The target is an SCO family protein from Pseudomonadota.

Target sequence: MKHAWIARAAALALSALFLAGCGNGHAPWHSTNIDGAMPALQFQMTRVNDGKPVTGKDYRGKVVLLYFGYTHCPDVCPTTLSNINLILEDLGKRKANDIRVLFVTVDPNRDTPAILKSYVAAFAPQIDGLRGTPNQLAIMARRYRVAYNVIPPHDDKPYTVYHSNGVFMFDRTGRVRLVTMNTDNTKGVASDLNRLLAE

Starting binder sequence: GKKLVLFVSPPVEIPLDSDKIREFAKELYKEFTKQLKELGYKPIYPDMDVDDGFYFFEFKNETSEIGISIDEESKSLRIIRAKLVKN

In silico complex, binder last:
Amino acid sequence: MKHAWIARAAALALSALFLAGCGNGHAPWHSTNIDGAMPALQFQMTRVNDGKPVTGKDYRGKVVLLYFGYTHCPDVCPTTLSNINLILEDLGKRKANDIRVLFVTVDPNRDTPAILKSYVAAFAPQIDGLRGTPNQLAIMARRYRVAYNVIPPHDDKPYTVYHSNGVFMFDRTGRVRLVTMNTDNTKGVASDLNRLLAE
Amino acid sequence: GKKLVLFVSPPVEIPLDSDKIREFAKELYKEFTKQLKELGYKPIYPDMDVDDGFYFFEFKNETSEIGISIDEESKSLRIIRAKLVKN
Repeated sequence: MKHAWIARAAALALSALFLAGCGNGHAPWHSTNIDGAMPALQFQMTRVNDGKPVTGKDYRGKVVLLYFGYTHCPDVCPTTLSNINLILEDLGKRKANDIRVLFVTVDPNRDTPAILKSYVAAFAPQIDGLRGTPNQLAIMARRYRVAYNVIPPHDDKPYTVYHSNGVFMFDRTGRVRLVTMNTDNTKGVASDLNRLLAE
Repeated sequence: GKKLVLFVSPPVEIPLDSDKIREFAKELYKEFTKQLKELGYKPIYPDMDVDDGFYFFEFKNETSEIGISIDEESKSLRIIRAKLVKN
């Protein structure tokens, strides 16, 4: 059978199964298992905490949380980072030292290095603020399927930023493993991170 | 309120040699585009996206997103659905 026919049959079968069986799976993880769905942790950015250029290779050996946001976010970003701090406190100092949180700003025009550095420091010491050129940001966001849009003020509308709210989790080898759309389940996320740390 | 719920299929093995995966991904993209448009979905990007041996195509409607990720190296695919549901 030609692979075009295989593609058509697979699309029909998978679409029917997905639509018919859609619902929450009973995966062993509390977060959503996306192992093998995205490329390894790779990027080129500036870490505002010490001003150094960093790549994904600088984070090998650590379990990494990746979150795109901005400092002027009124609610969801500070709530997410506060929940991450609670999760890190729940894990304890030794385990939390093996975790890094990458807070990537989607609004570098307003999130200067000094502003971003102060912002992440207010939440937890394991949080690195990452800032990049428009090109570096676009490449990283596209790699992890993160949408964002920055809309300057116009007419009577305020400065607006839209972005995806997922927190991605990478294991110590830089392989993508999990995503959560909601960090309110701090115990569940902590349990998942414990498992990743123990691998 | 509404919650965003993710479903990710198990990996599905693609029974083709590695050098055939790109052509398979193209044909799958054409077929998903056709079928999902009939179901009221629109592609999020104008074309299939390729990064480091991964092939992505993503579609959405008012309440849902459907994404397909194909990994050339492992010769597998996953279906990812994000859906808004009521409490």

Every structure and binding outcome here is a computed prediction rather than a measurement.

## Step 1: F7Y/S69R

The binder's F7 rests against target F18, and its S69 hydrogen-bonds to the backbone of target A37. With F7Y/S69R, binding drops, per the model. Y7 lies against target L17 instead, while R69 only grazes target A37, M38 and R145. The lost hydrogen bond may matter, but either replacement could be responsible. The starting design remains the running best.

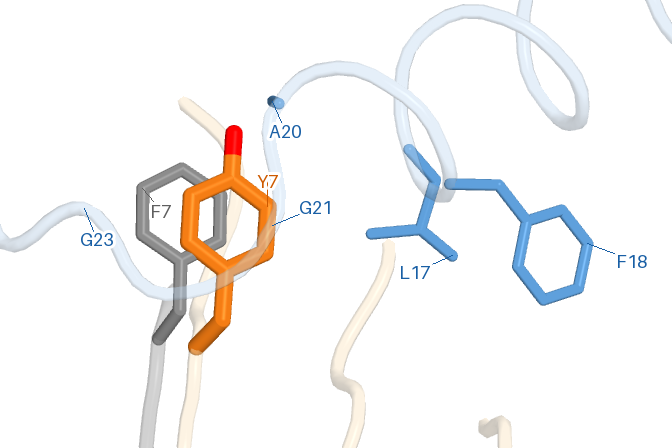
F7Y near target L17 and F18, with the old side chain gray, the new one orange and target residues blue. Here and below, any dashes link polar atoms that lie close in one sampled model; some don't hold up in repeat predictions, and the text doesn't count them.

## Step 2: F56H/R81E

Binder F56 lies against target P39 and R145, and binder R81 brushes target F18. In the F56H/R81E variant, predicted recognition is poorer than in the running best. H56 hydrogen-bonds to R145 but leaves P39, and E81 makes no lasting contact. The binder shifts, and its D49 loses a salt bridge to R145. A polar ring may be a poor substitute for phenylalanine here.

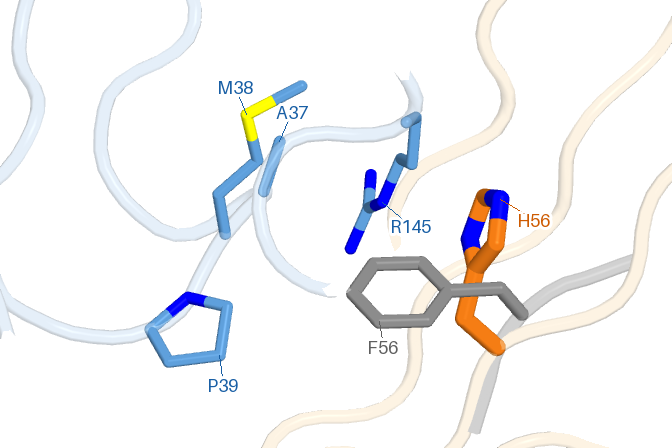
F56H beside target P39 and R145.

## Step 3: E23W/D52I

Binder E23 has no regular target contact, whereas binder D52 forms a salt bridge with target R143. The computed verdict on E23W/D52I is a severely impaired binder, with no reliable placement on the target. Isoleucine cannot pair with arginine's charge, which is a plausible cause, though the bulky tryptophan may contribute.

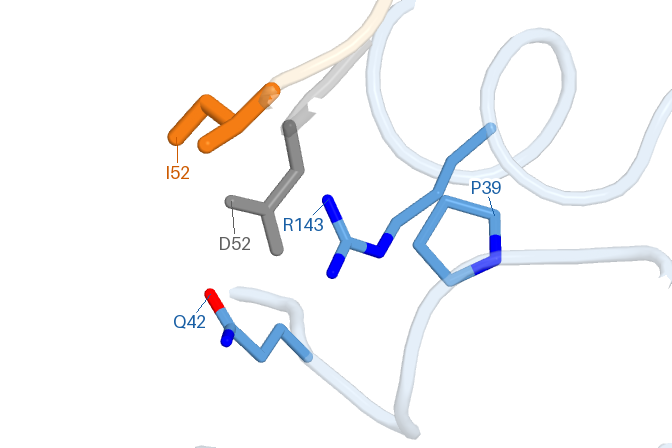
D52I near target P39, Q42 and R143, with the variant laid onto the earlier design's pose.

## Step 4: F54W

Binder F54 covers the target loop from G36 to P39. With F54W, the binder is a weaker predicted hit than the running best. W54 hydrogen-bonds to the G36 backbone and still touches A37 to P39, but the binder moves, gaining some contacts while giving up others with target T32, R142 and M181. The larger ring probably cannot fit without disturbing the rest of the interface.

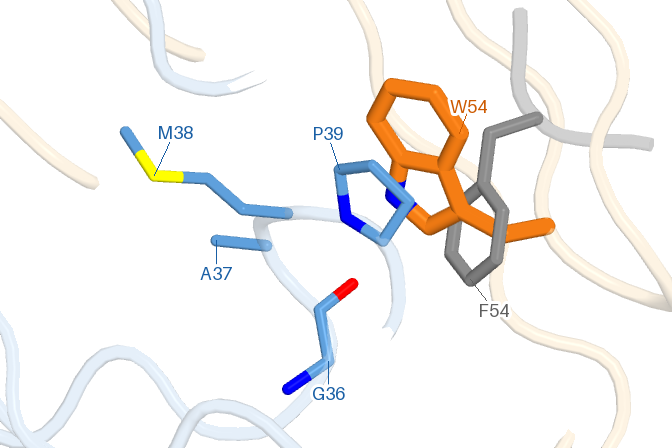
F54W against target G36, A37, M38 and P39.

## Step 5: L16E

L16 sits in a binder loop, with no persistent target contact. Following L16E, the modelled complex is more stable. E16 only skims target K2, while the neighbouring binder P15 now meets target W5. These small changes do not clearly explain the gain. L16E is carried forward into the running best.

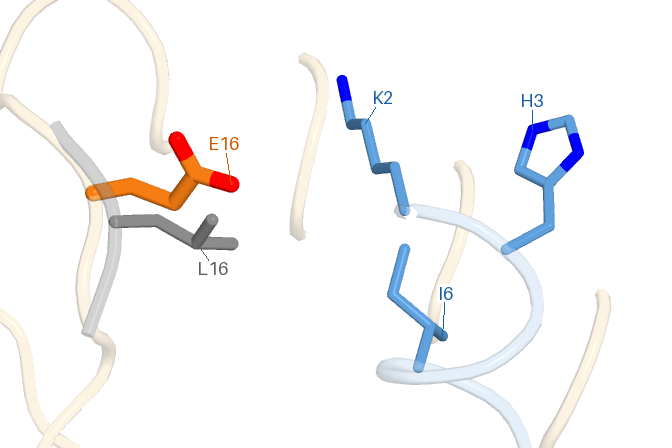
L16E near target K2, H3 and I6.

## Step 6: F54N/E58R

Binder F54 covers target G36 to P39, and binder E58 forms a salt bridge with target R145. With F54N/E58R, predicted binding falls sharply, and the model finds no convincing arrangement for the complex. Asparagine removes a broad nonpolar surface, and arginine puts like charges where opposite ones had paired. Either could account for the loss.

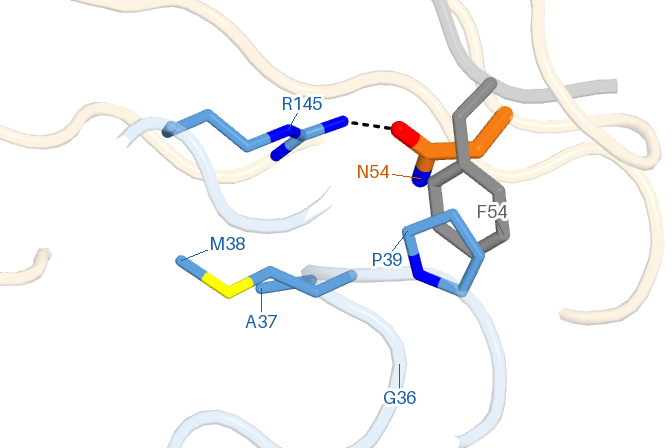
F54N by target G36 to P39 and R145.

## Step 7: L36I/D51V

L36, in the binder's helix, touches target L14. Binder D51 touches target P39 and forms a salt bridge with target R143. In the L36I/D51V variant, predicted recognition is improved over the running best. I36 keeps the L14 contact, and V51 rests on R143 without the charge pairing. Binder V12, L28 and E31 gain contacts with L12, A9 and I6 of the target helix, although contacts with its A7 and L17 lapse. The helix may be seated better, and the salt bridge seems dispensable, perhaps because binder D52 also pairs with R143. Both replacements are kept.

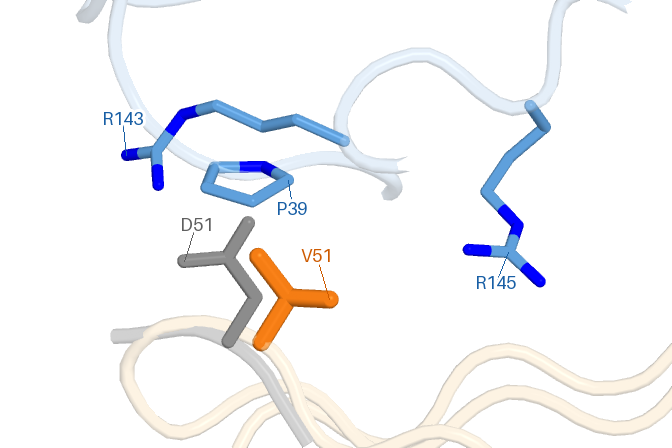
D51V beside target P39, R143 and R145.

## Step 8: E16I/R78F

Binder E16 now has no regular contact. Binder R78 hydrogen-bonds to the backbone of target D35 and leans on target A37. The predicted verdict on E16I/R78F is an equivalent binder. I16 stays clear of the target, and F78 lies over G36 and A37, possibly making up for the hydrogen bond with nonpolar contact. The result also argues against an essential charge at binder position 16. Neither replacement is kept.

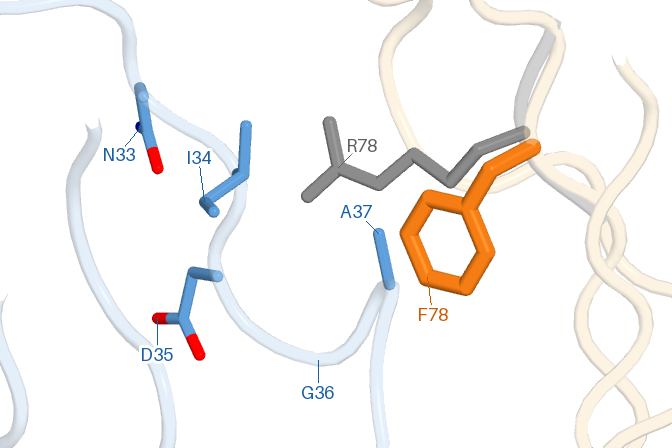
R78F along target N33 to A37.

## Step 9: E27N/F56H

Binder E27 touches target I6, and binder F56 lies against target P39 and R145. With E27N/F56H, the binder is expected to be a much weaker hit than the running best. N27 retains I6, but H56 keeps only R145. Although binder S69 gains a hydrogen bond to that arginine, binder D49 loses its salt bridge to it. The same losses at P39 and D49 appear in step 2, which points toward H56 without isolating it.

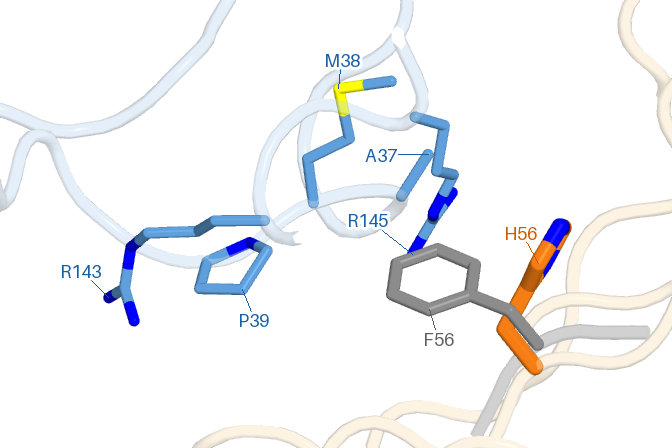
F56H near target P39, R143 and R145.

## Step 10: Q35R/G67L

Q35, in the binder's helix, touches target L14, while G67, in a binder strand, has no lasting contact. Following Q35R/G67L, the complex is predicted to be more stable. R35 stretches along target A7, A10 and L14, L67 lightly brushes target M38 and R145, and binder F7 gains target A16. Arginine's long aliphatic stem may suit this nonpolar helix face, and leucine generally favors a strand more than glycine does. Their shares cannot be separated, and both enter the running best.

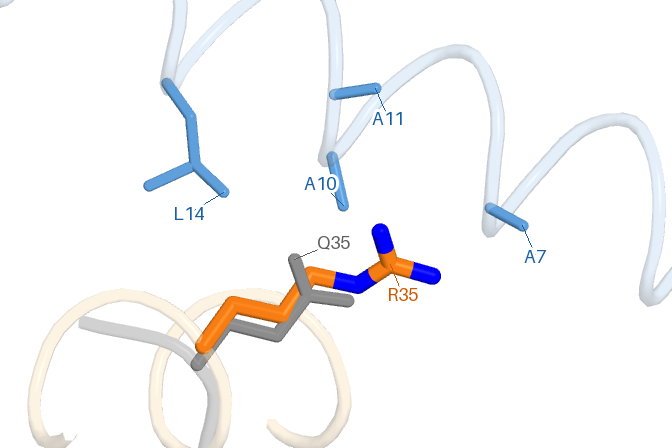
Q35R along target A7, A10, A11 and L14.

## Step 11: V8T/S74E

Binder V8 touches target T32, and binder S74 has no steady partner. With V8T/S74E, binding holds steady, per the model. T8 keeps T32 and hydrogen-bonds to the backbone of target N33, while E74 forms a salt bridge with target R175. Contacts with target L12, L19 and G36 lapse, perhaps offsetting these additions. The running best stands.

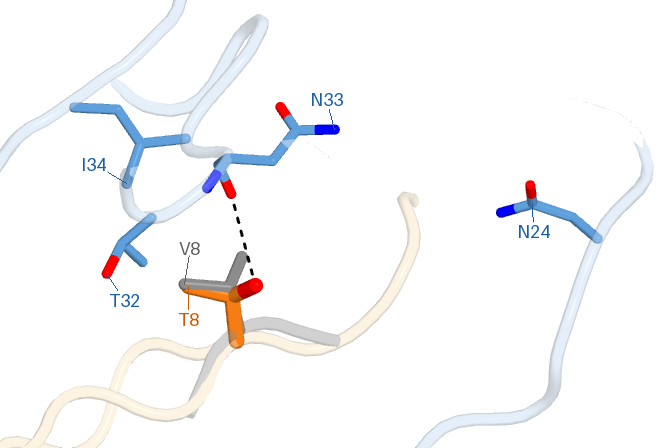
V8T near target T32, N33 and I34.

## Step 12: I68V/I79V

Binder I68 touches target A13, and binder I79 touches target L12 and A13. In the I68V/I79V variant, computed recognition matches that of the running best. The shorter V68 no longer holds a contact, while V79 meets A13 and A16. This patch apparently tolerates slightly smaller nonpolar side chains, but neither is carried forward.

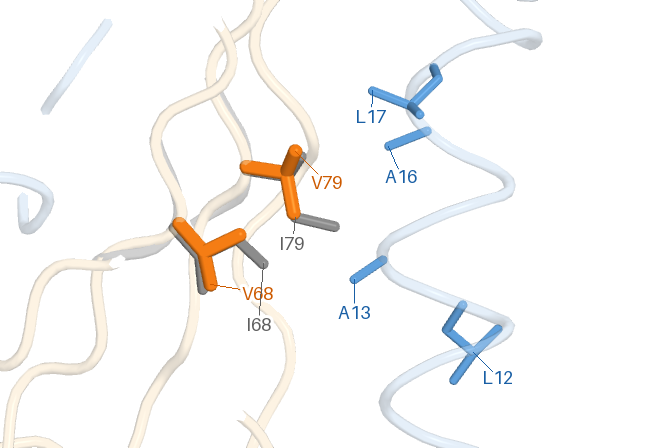
I79V and I68V facing target L12, A13, A16 and L17.

## Step 13: E27V/F56D

Binder E27 rests on target I6, and binder F56 on target P39 and R145. The model's verdict on E27V/F56D is a severely impaired binder, which it cannot place with confidence. Aspartate could in principle pair with R145, but it lacks a broad face to cover P39. The pattern suggests that position 56 needs its nonpolar ring, although V27 may share the blame.

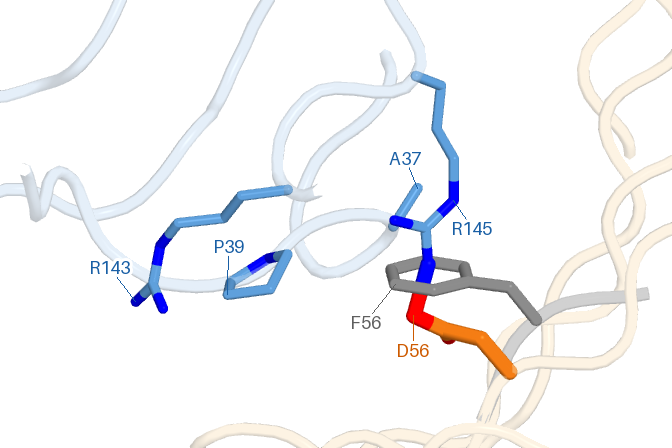
F56D near target P39, R143 and R145.

## Step 14: S9T/I68V

Binder S9, in a loop, has no regular contact, and binder I68 touches target A13. With S9T/I68V, the binder is a predicted hit comparable to the running best. T9 just reaches target A16, and V68 again loses A13, suggesting that this contact matters little. The running best is unchanged.

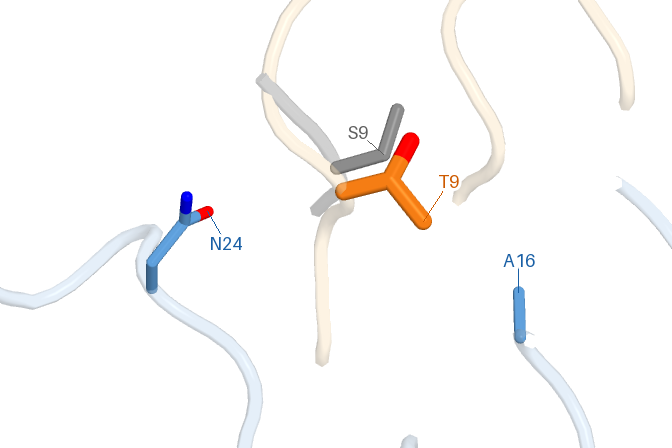
S9T near target A16 and N24.

## Step 15: V8T/S9T

Binder V8 lies against target T32, while binder S9 makes no lasting contact. Following V8T/S9T, the modelled complex is about equally stable. T8 keeps T32, this time without the hydrogen bond to N33, and T9 grazes target A16. Binder F7 trades target A16 and L19 for A20. Threonine resembles valine in shape and adds only a methyl group to serine, which may explain the tolerance. Neither replacement is kept.

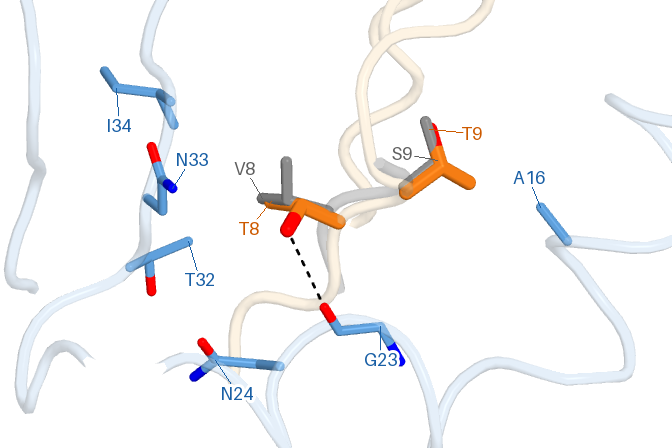
V8T/S9T near target A16, T32, N33 and I34.

## Step 16: I66L

Binder I66 sits against target L17. With I66L, predicted binding stays level. L66 keeps that contact, so either isomer seems to supply enough nonpolar surface. The running best stands.

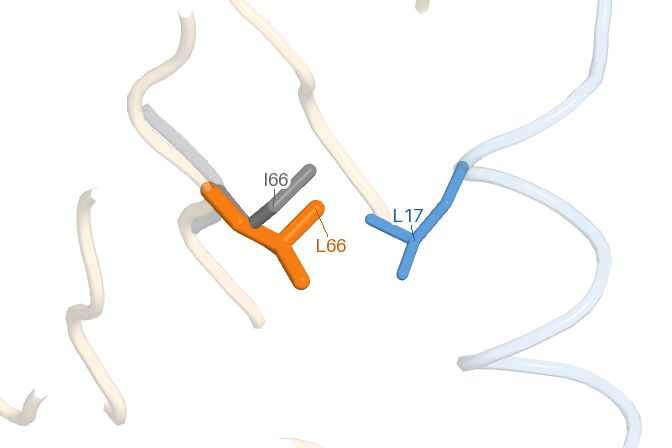
I66L beside target L17.

## What the target wants

The overall best design comes from step 10 and carries L16E/Q35R/L36I/D51V/G67L. It is predicted to bind far better than the starting design, with a confidently modelled interface.

Its sequence: GKKLVLFVSPPVEIPEDSDKIREFAKELYKEFTKRIKELGYKPIYPDMDVVDGFYFFEFKNETSEILISIDEESKSLRIIRAKLVKN

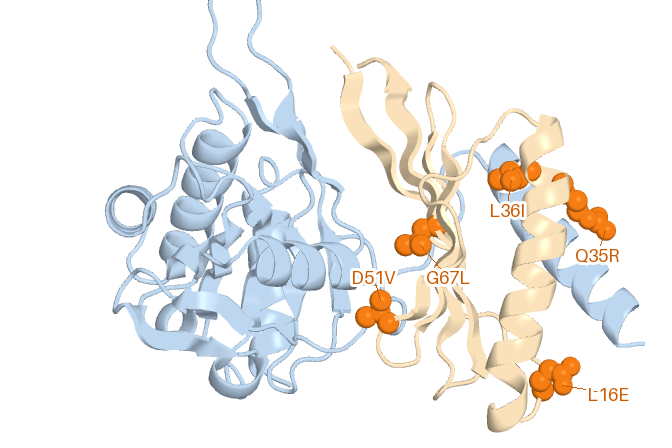
The whole final complex, with the target pale blue, the binder pale orange and side chains that differ from the start as orange spheres.

The predictions favor broad nonpolar cover for the target helix from W5 to L17. The binder's F24, L28, F32, I36 and the stem of R35 supply much of it, helped by aliphatic side chains at 66, 68 and 79, where conservative replacements make little difference.

Over the target loop from G36 to P39, they favor phenylalanine at binder positions 54 and 56. Tryptophan at 54 fares worse, as does every variant with a polar residue at either position, although those all carry a second replacement.

Facing target R142, R143 and R145, the predictions favor keeping the binder's acidic D49, D52 and E58, while position 51 accepts valine. Removing the charge at 52 or reversing it at 58 accompanies large predicted losses and is best avoided. Added hydrogen bonds or salt bridges bring no predicted gain in variants that give up existing contacts elsewhere.